# Fitting a nanobody to a Clostridium nucleoside deaminase

How does a binder grip a surface that mixes greasy side chains, polar backbone groups and charges? Hydrocarbon favors burial, whereas a polar group that loses its water needs a new partner. A site on a Clostridium nucleoside deaminase poses this problem to a 121-residue nanobody.

Target sequence: MFQYEKRFMDIAIEEAKKSLLLGEGSPFGAVIVDKDNNIISTGRNMMNKKFDVTSHGEIEAIRNATGKLKTLNLSNYVLYSSAEPCPMCKAAILWAKIPLIYYGTSSDDGDNAGISDKFIYEELNGGKNLRVKYIQKDREEAMKAYDLLKKSRK

Starting nanobody: QVQLQESGGGLEQPGGSLRLSCATSGVISSLILTGWYRQAPGKQRELVATFLRSGETAYADFVEGRFTISRDNAKNTVYLQMNGLRPEDTAVYYCHAQTPGDWGPGLDQYWGQGTQVTVSS

The two are predicted to dock like this:
């Protein structure tokens, strides 16, 4: 059973400060820890340094952990994040099967600091003025990739 | 949106000093971060120093205490005082600034045109 340890949140916060101070991105950091309190990975926002819109602290920490452990399954690990994960990072957490997140600042705290993810929630909830248009084309041709997958399972 | 203009580069002897200046087009105290980067021929652009709006600073390890970043809010100018110059400091020095983006966690980045610093060998 995981138990909260402040020292891991302190590390996530220091990673967040590094992102901003070094010009690498917005101030977000994360740490992934196992059941024995070993640090598996850290991550910090690298969006500006890498020109990568997905390079959030949580994403970097997950990438580093799965790469190190050679697995996509992080169900036996906990993630400490300096801030409440945005919808993109929440999806990555689900894909990685991480069952527990400790987070520092809330989404509202981020919004008040000028870093808002509310527009993502509005888009995902199917509001009236969506920013992204999705048009389906060539469904039958695209299905051929799934046919290949189905054949390889037999 | 933010315009940055460097000055103060030039030719100097080893052990000498130069002061680089970067004038900003807006209120400098409203920028989240200002700083200096450098790029030598055939090398990647690298961080030299940063100055956060809060007043906190950071320096690359190679600076070794020789350079000092500072800010004059009244003149909307950030400076890099370079002492103890070495031939390996020869590079184009770029002023850098970051502001909040229009939306999301991205920060907008701005660069000056660069000023050449040459330290004779």
């Amino acid at each position: 059973m995981f138990q909260y340890e402040k020292r891991f949140m302190d590390i996530a916060i220091e990673e967040a400060k590094k992102s901003l101070l070094l010009g690498e991105g917005s101030p977000f950091g994360a740490v992934i820890v196992d059941k024995d309190n070993n640090i598996i990975s850290t991550g910090r926002n690298m969006m500006n340094k890498k020109f990568d819109v997905t390079s959030h602290g949580e994403i970097e920490a997950i990438r580093n952990a799965t790469g190190k452990l050679k697995t996509l399954n992080l169900s036996n690990y906990v993630l400490y994040s300096s801030a409440e994960p945005c919808p993109m990072c929440k999806a990555a957490i689900l894909w990685a099967k991480i069952p527990l997140i400790y987070y520092g600042t809330s989404s509202d705290d981020g919004d008040n600091a000028g870093i808002s993810d509310k527009f993502i929630y509005e888009e995902l909830n199917g509001g009236k003025n969506l920013r992204v248009k999705y048009i389906q084309k060539d469904r039958e041709e695209a299905m051929k990739a799934y046919d290949l997958l189905k054949k390889s399972r037999k | 949106q933010v315009q940055l203009q460097e000055s103060g580069g030039g030719l100097e002897q080893p052990g000498g000093s130069l002061r680089l200046s970067c004038a900003t087009s807006g209120v400098i105290s409203s920028l989240i971060l200002t700083g200096w980067y450098r790029q030598a021929p055939g090398k990647q652009r690298e961080l030299v120093a940063t100055f956060l709006r809060s007043g906190e600073t950071a320096y690359a390890d190679f600076v070794e205490g020789r350079f000092t970043i500072s800010r004059d809010n009244a003149k909307n100018t950030v400076y890099l005082q370079m002492n103890g110059l070495r031939p390996e400091d020869t590079a184009v020095y770029y002023c850098h600034a970051q502001t909040p983006g229009d939306w999301g966690p991205g920060l907008d980045q701005y660069w000056g045109q660069g000023t050449q610093v040459t330290v004779s060998s």

Numbering runs sequentially along each chain and follows no antibody scheme. At the start, the binder's CDR1, CDR2 and one framework residue cover a helical patch of target leucines, Leu20 to Leu22, while CDR3 reaches target Gly23, Ser26, Met47, Asn48 and Phe119. Each step edits the current lead, the best design so far. All structures and binding effects here are computed estimates that await experimental confirmation.

## Step 1: Q109S

Relative to the current lead, Q109S makes the predicted interaction far weaker. In CDR3, Gln109 rests against target Asn48 and hydrogen-bonds to its backbone. Serine is probably too short to do the same, although the variant yields no reliable pose to check.

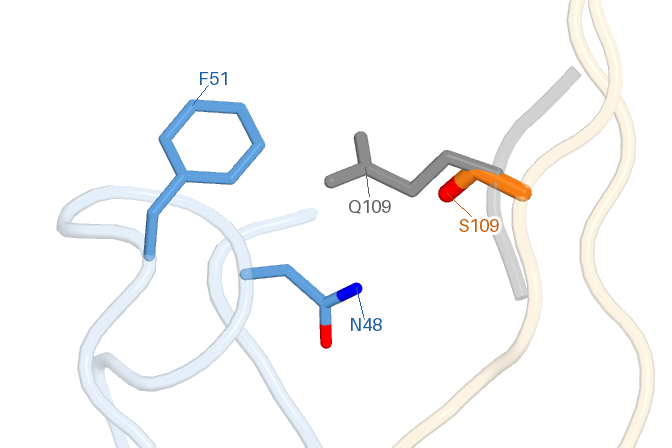
Q109S beside target Asn48 and Phe51, with the old side chain gray, the new one orange and target residues blue. Each close-up shows one of several predicted models, with close polar atoms joined by dashes; some don't hold up in repeat predictions, and the text doesn't count them.

## Step 2: T50D

The T50D variant is predicted to bind much less strongly than the current lead. Thr50 of CDR2 hydrogen-bonds to the backbone of target Leu21. The variant's placement is uncertain, but aspartate lacks a hydroxyl donor, and its charge is plausibly costly to bury among leucines.

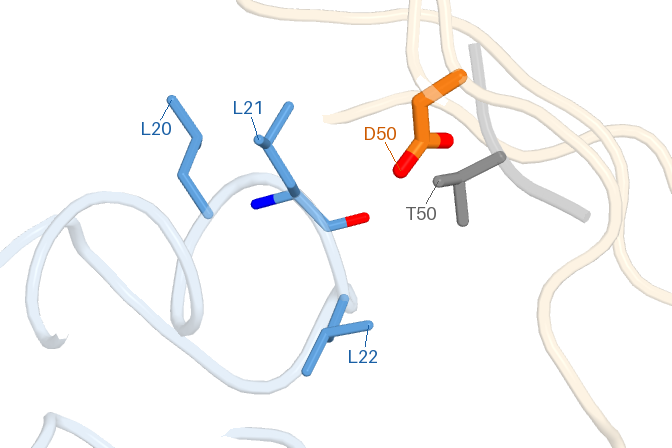
T50D beside target Leu20, Leu21 and Leu22.

## Step 3: W103G

With W103G, modelled binding holds about steady. Trp103 in CDR3 lies against target Phe119. Glycine gives up that aromatic contact but forms a backbone-to-backbone hydrogen bond with target Ser116, while binder Pro105 gains contact with target Ile115. These changes may offset one another. The lead keeps its tryptophan.

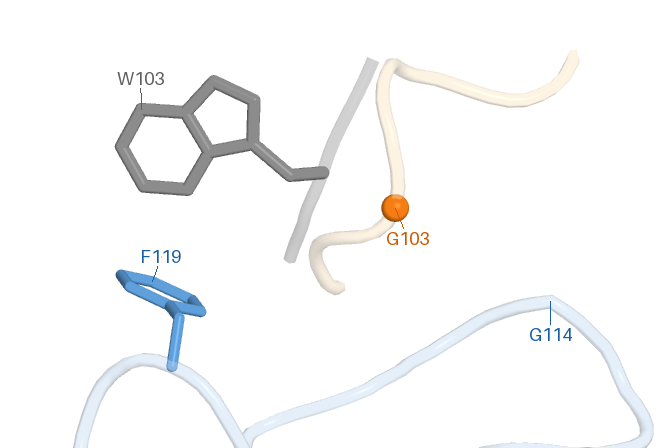
W103G with target Gly114 and Phe119.

## Step 4: T50V

As for T50V, predicted binding suffers badly, and the variant cannot be placed with confidence. Valine nearly matches threonine in shape, with a methyl replacing the hydroxyl. Taken with T50D, this suggests that the hydroxyl's bond to the target Leu21 backbone matters, even in greasy surroundings.

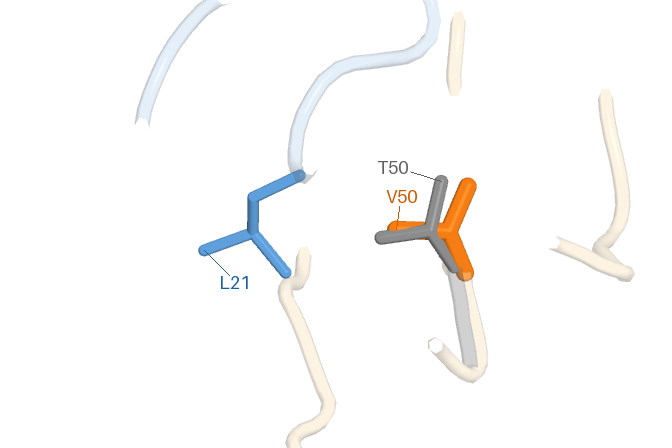
T50V laid onto the earlier design's pose, beside target Leu21.

## Step 5: G106Q

Compared with the current lead, G106Q makes the computed interaction stronger. Gly106 in CDR3 only grazes target Ser26 and Met47, whereas glutamine settles against Met47. Its methylene groups likely suit the flexible, nonpolar methionine, adding contact where there was no side chain. G106Q is carried forward.

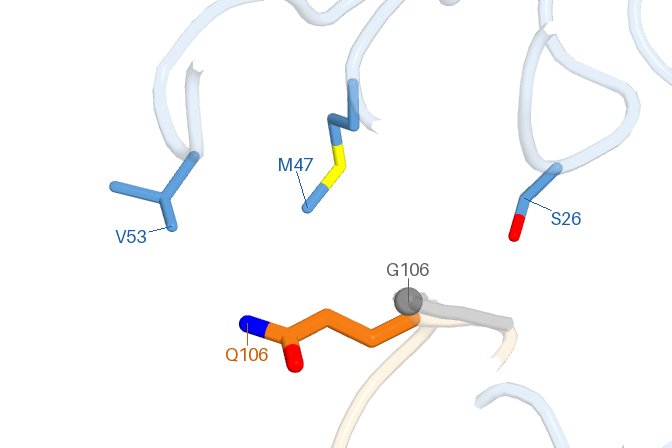
G106Q with target Ser26, Met47 and Val53.

## Step 6: L33K, G104L and L107D

The variant combining L33K, G104L and L107D is expected to bind far less strongly than the current lead. Before the edits, CDR1's Leu33 skims target Leu20, Leu21 and Gly23. In CDR3, Gly104 brushes target Gly114 to Ser116 and Phe119, and the Leu107 backbone hydrogen-bonds to target Asn48. New charges or crowding could be responsible, but no dependable pose emerges and no single edit can be blamed.

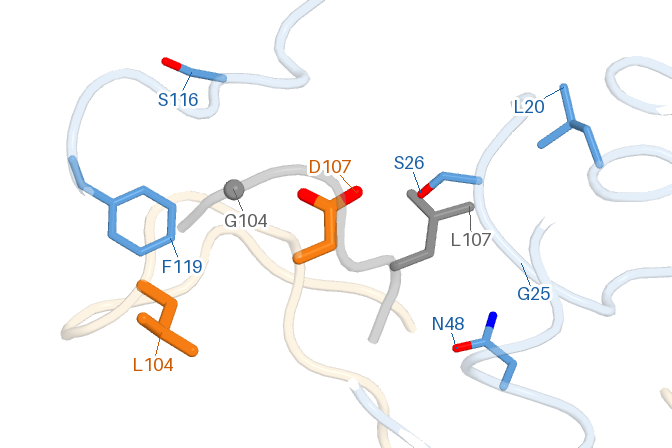
L107D and G104L with target Leu20, Gly25, Ser26, Asn48, Ser116 and Phe119.

## Step 7: L33F

With L33F, predicted binding stays about level. The larger ring turns a glancing contact with target Gly23 into a firm one, binder Ile32 gains contact with target Leu20, and binder Gln98 hydrogen-bonds to target Asn48. However, binder Tyr37 and Gln109 lose their hydrogen bonds to the backbones of target Leu22 and Asn48, respectively. The exchange appears even, and the lead retains Leu33.

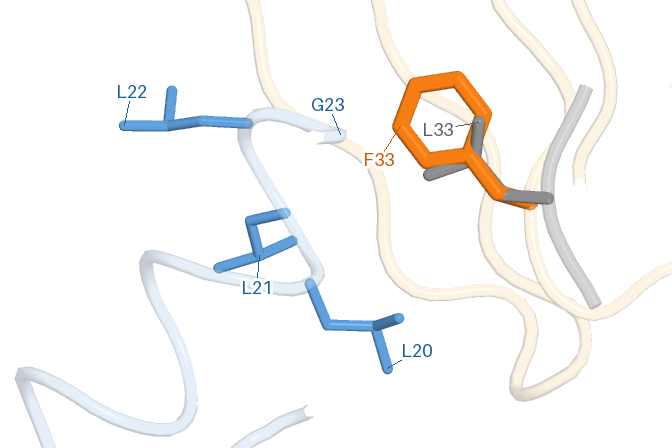
L33F with target Leu20, Leu21, Leu22 and Gly23.

## Step 8: L107N

In the case of L107N, modelled binding suffers greatly, leaving no trustworthy pose. Binder Leu107 bonds to target Asn48 through its backbone, which asparagine also has, so that contact alone does not explain the result. The nonpolar side chain may help hold the loop in position.

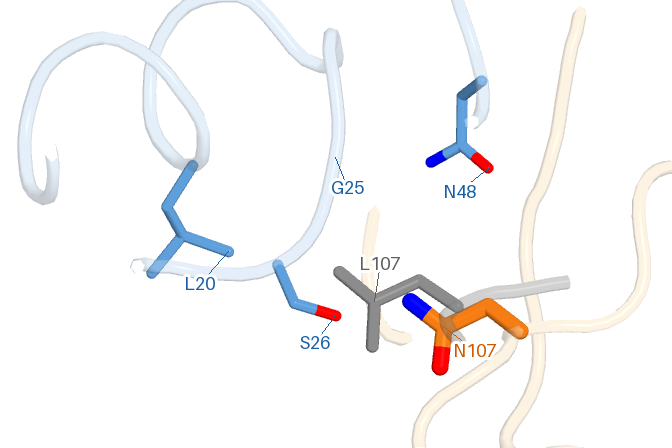
L107N with target Leu20, Gly25, Ser26 and Asn48.

## Step 9: L52A, G104D and Q109G

Against the current lead, L52A, G104D and Q109G together make the predicted interaction far weaker. Alanine trims the CDR2 leucine that covers target Leu20 and Leu21, aspartate adds charge near target Gly114 to Ser116, and glycine removes the side chain that holds target Asn48. The new geometry is unresolved. Step 1 makes the loss of Gln109 a suspect, though any of the three could contribute.

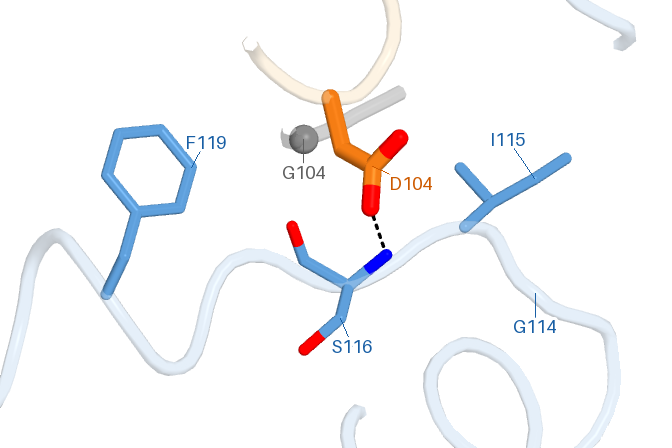
G104D with target Gly114, Ile115, Ser116 and Phe119.

## Step 10: L33T, A58I and P105D

The variant with L33T, A58I and P105D is computed to bind much less strongly than the current lead. In the lead, Leu33 sits lightly by the target's leucine patch, CDR2's Ala58 meets target Leu21, and CDR3's Pro105 leans on target Phe28 while its backbone bonds to target Ser26. Threonine shortens the first side chain, isoleucine may crowd its neighbors, and aspartate puts negative charge by an aromatic ring. The variant has no clear placement, and these effects cannot be separated.

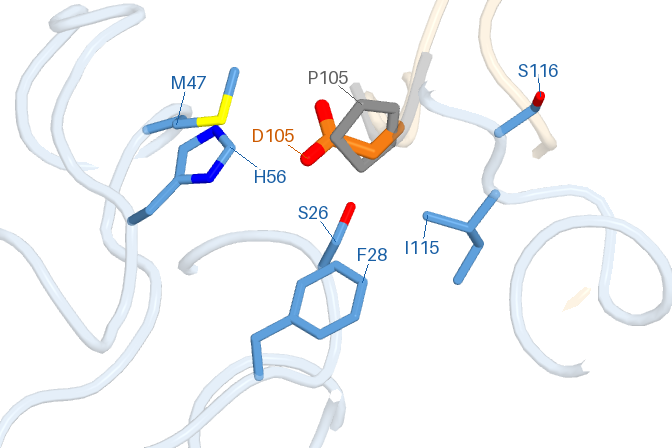
P105D with target Ser26, Phe28, Met47, His56, Ile115 and Ser116.

## Step 11: P100L

With P100L, predicted binding improves. Pro100 in CDR3 makes no lasting contact with the target, but leucine reaches target Gly114, whose lack of a side chain allows a close approach. Binder Ile32 also engages target Leu20, while binder Tyr37 loses its bond to the target Leu22 backbone. The added nonpolar contact probably outweighs that loss, and P100L joins G106Q in the lead.

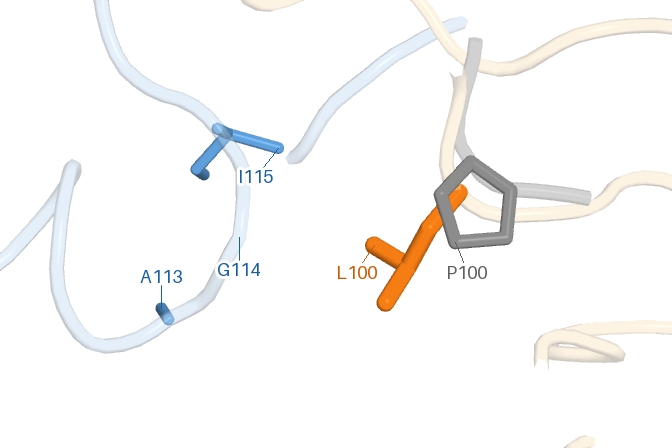
P100L with target Ala113, Gly114 and Ile115.

## Step 12: L33E

As for L33E, computed binding suffers severely, and no convincing pose remains. Binder Leu33 makes only light contact with target Leu20, Leu21 and Gly23, yet that does not leave it free to vary. Since phenylalanine is tolerated, the likely trouble is a negative charge among leucines and backbone carbonyls.

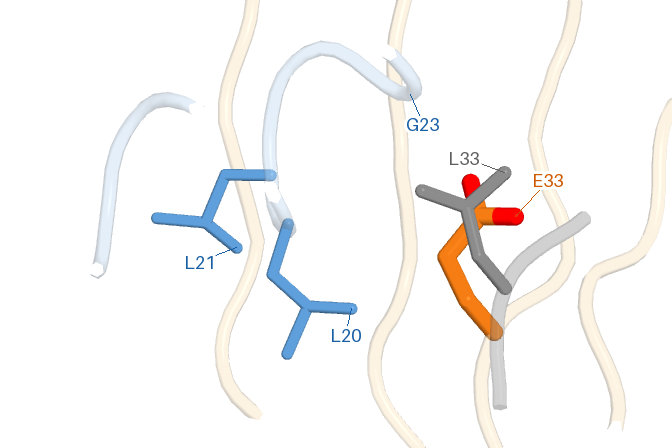
L33E with target Leu20, Leu21 and Gly23.

## Step 13: L107Q

Relative to the current lead, L107Q makes the modelled interaction far weaker. Binder Leu107 now rests on target Ser26 as well as bonding through its backbone to target Asn48. Glutamine's contacts cannot be assigned, but both amides tried here fare poorly despite their different lengths, which points to a need for leucine's nonpolar, branched shape.

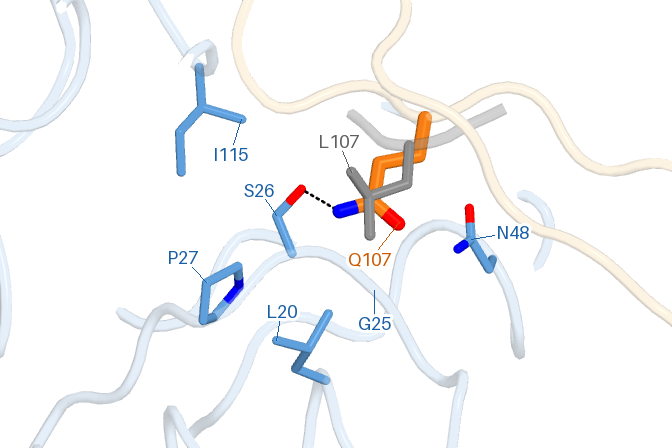
L107Q with target Leu20, Gly25, Ser26, Pro27, Asn48 and Ile115.

## Step 14: L100G

The L100G variant is predicted to bind less strongly than the current lead. Removing the side chain ends the contact with target Gly114, and binder Ile32 lets go of target Leu20. This reverses the gains of step 11 and suggests that leucine itself contributes, beyond merely replacing a rigid proline. Leu100 stays.

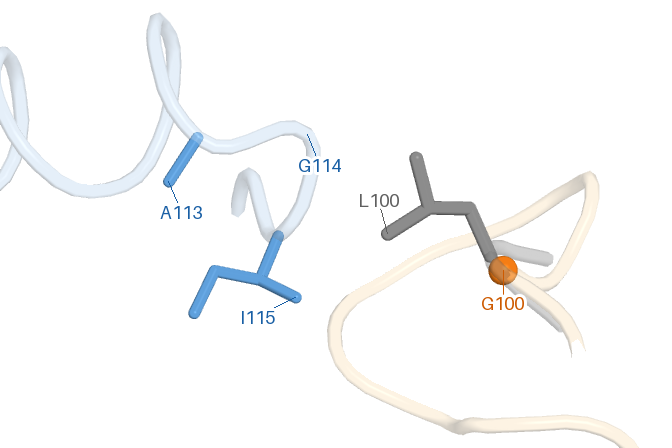
L100G with target Ala113, Gly114 and Ile115.

## Step 15: L33W, H96R and P105R

With L33W, H96R and P105R, predicted binding improves. Where binder Leu33 only skims the surface, Trp33 lies against target Leu22 and Gly23 and hydrogen-bonds to the backbone at target Leu20 and Leu21. Its indole offers an NH donor that phenylalanine lacks. In CDR3, His96 hardly reaches target Gly23, whereas the longer Arg96 bonds to that residue's backbone.

Binder Arg105 keeps proline's backbone bond to target Ser26 and its contact with Phe28. It also meets target His56 and Cys86, hydrogen-bonds to the Glu84 backbone, and forms salt bridges with Glu58 and Asp117. A long chain with a positive tip seems well suited to this partly aromatic, partly acidic region.

Elsewhere, binder Thr50 nestles against target Leu21, and binder Gln98 moves its hydrogen bond from the target Gly23 backbone to Asn48. All three edits are kept. None is tested alone, so the credit belongs to the combination.

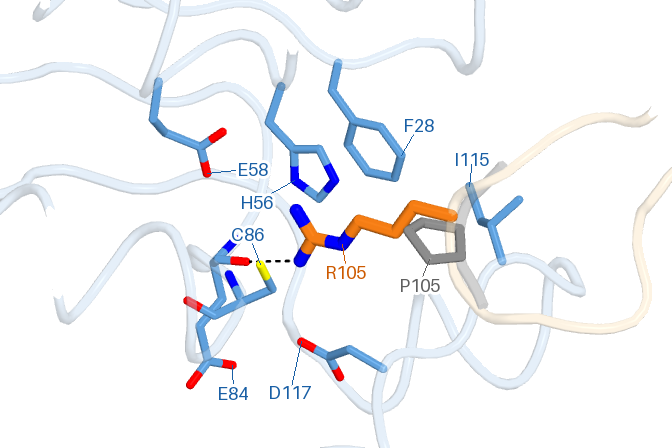
P105R with target Phe28, His56, Glu58, Glu84, Cys86, Ile115 and Asp117.

## The design with L33W, H96R, P100L, P105R and G106Q

The best design overall carries these five edits. It is predicted to bind far better than the starting nanobody, and its interface is modelled with confidence.

Final sequence: QVQLQESGGGLEQPGGSLRLSCATSGVISSLIWTGWYRQAPGKQRELVATFLRSGETAYADFVEGRFTISRDNAKNTVYLQMNGLRPEDTAVYYCRAQTLGDWGRQLDQYWGQGTQVTVSS

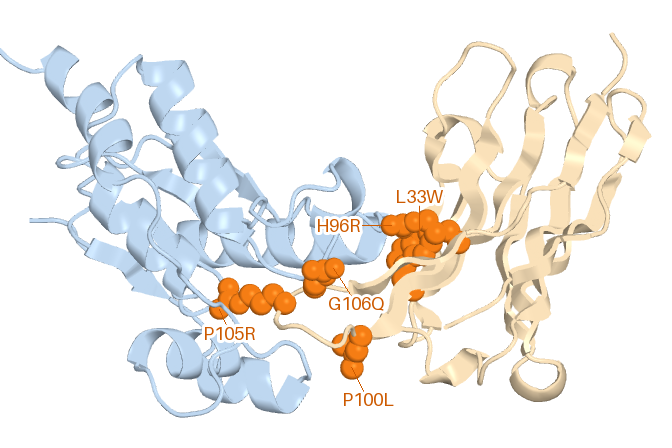
The whole final complex, with the target pale blue, the binder pale orange and side chains that differ from the start as orange spheres.

## What this target wants from a binder

Around target Leu20 to Gly23, the predictions favor nonpolar cover combined with hydrogen-bond donors for the backbone. Binder Ile32, Leu47, Leu52 and Ala58 supply cover, and the Thr50 hydroxyl appears important. Trp33 and Arg96 add donors here and are favored as a set with Arg105, which reaches the target's acidic Glu58 and Asp117.

Along the rest of CDR3, the predictions favor leucine at 100 against target Gly114, glutamine at 106 against Met47, leucine at 107 beside Gly25 and Ser26, and glutamine at 109 to reach Asn48. Binder position 103 looks more forgiving, accepting either tryptophan or glycine.

The same predictions argue against an acid at binder position 33 or 50, removing the hydroxyl at 50, a polar amide at 107, and cutting back the side chain at 100 or 109.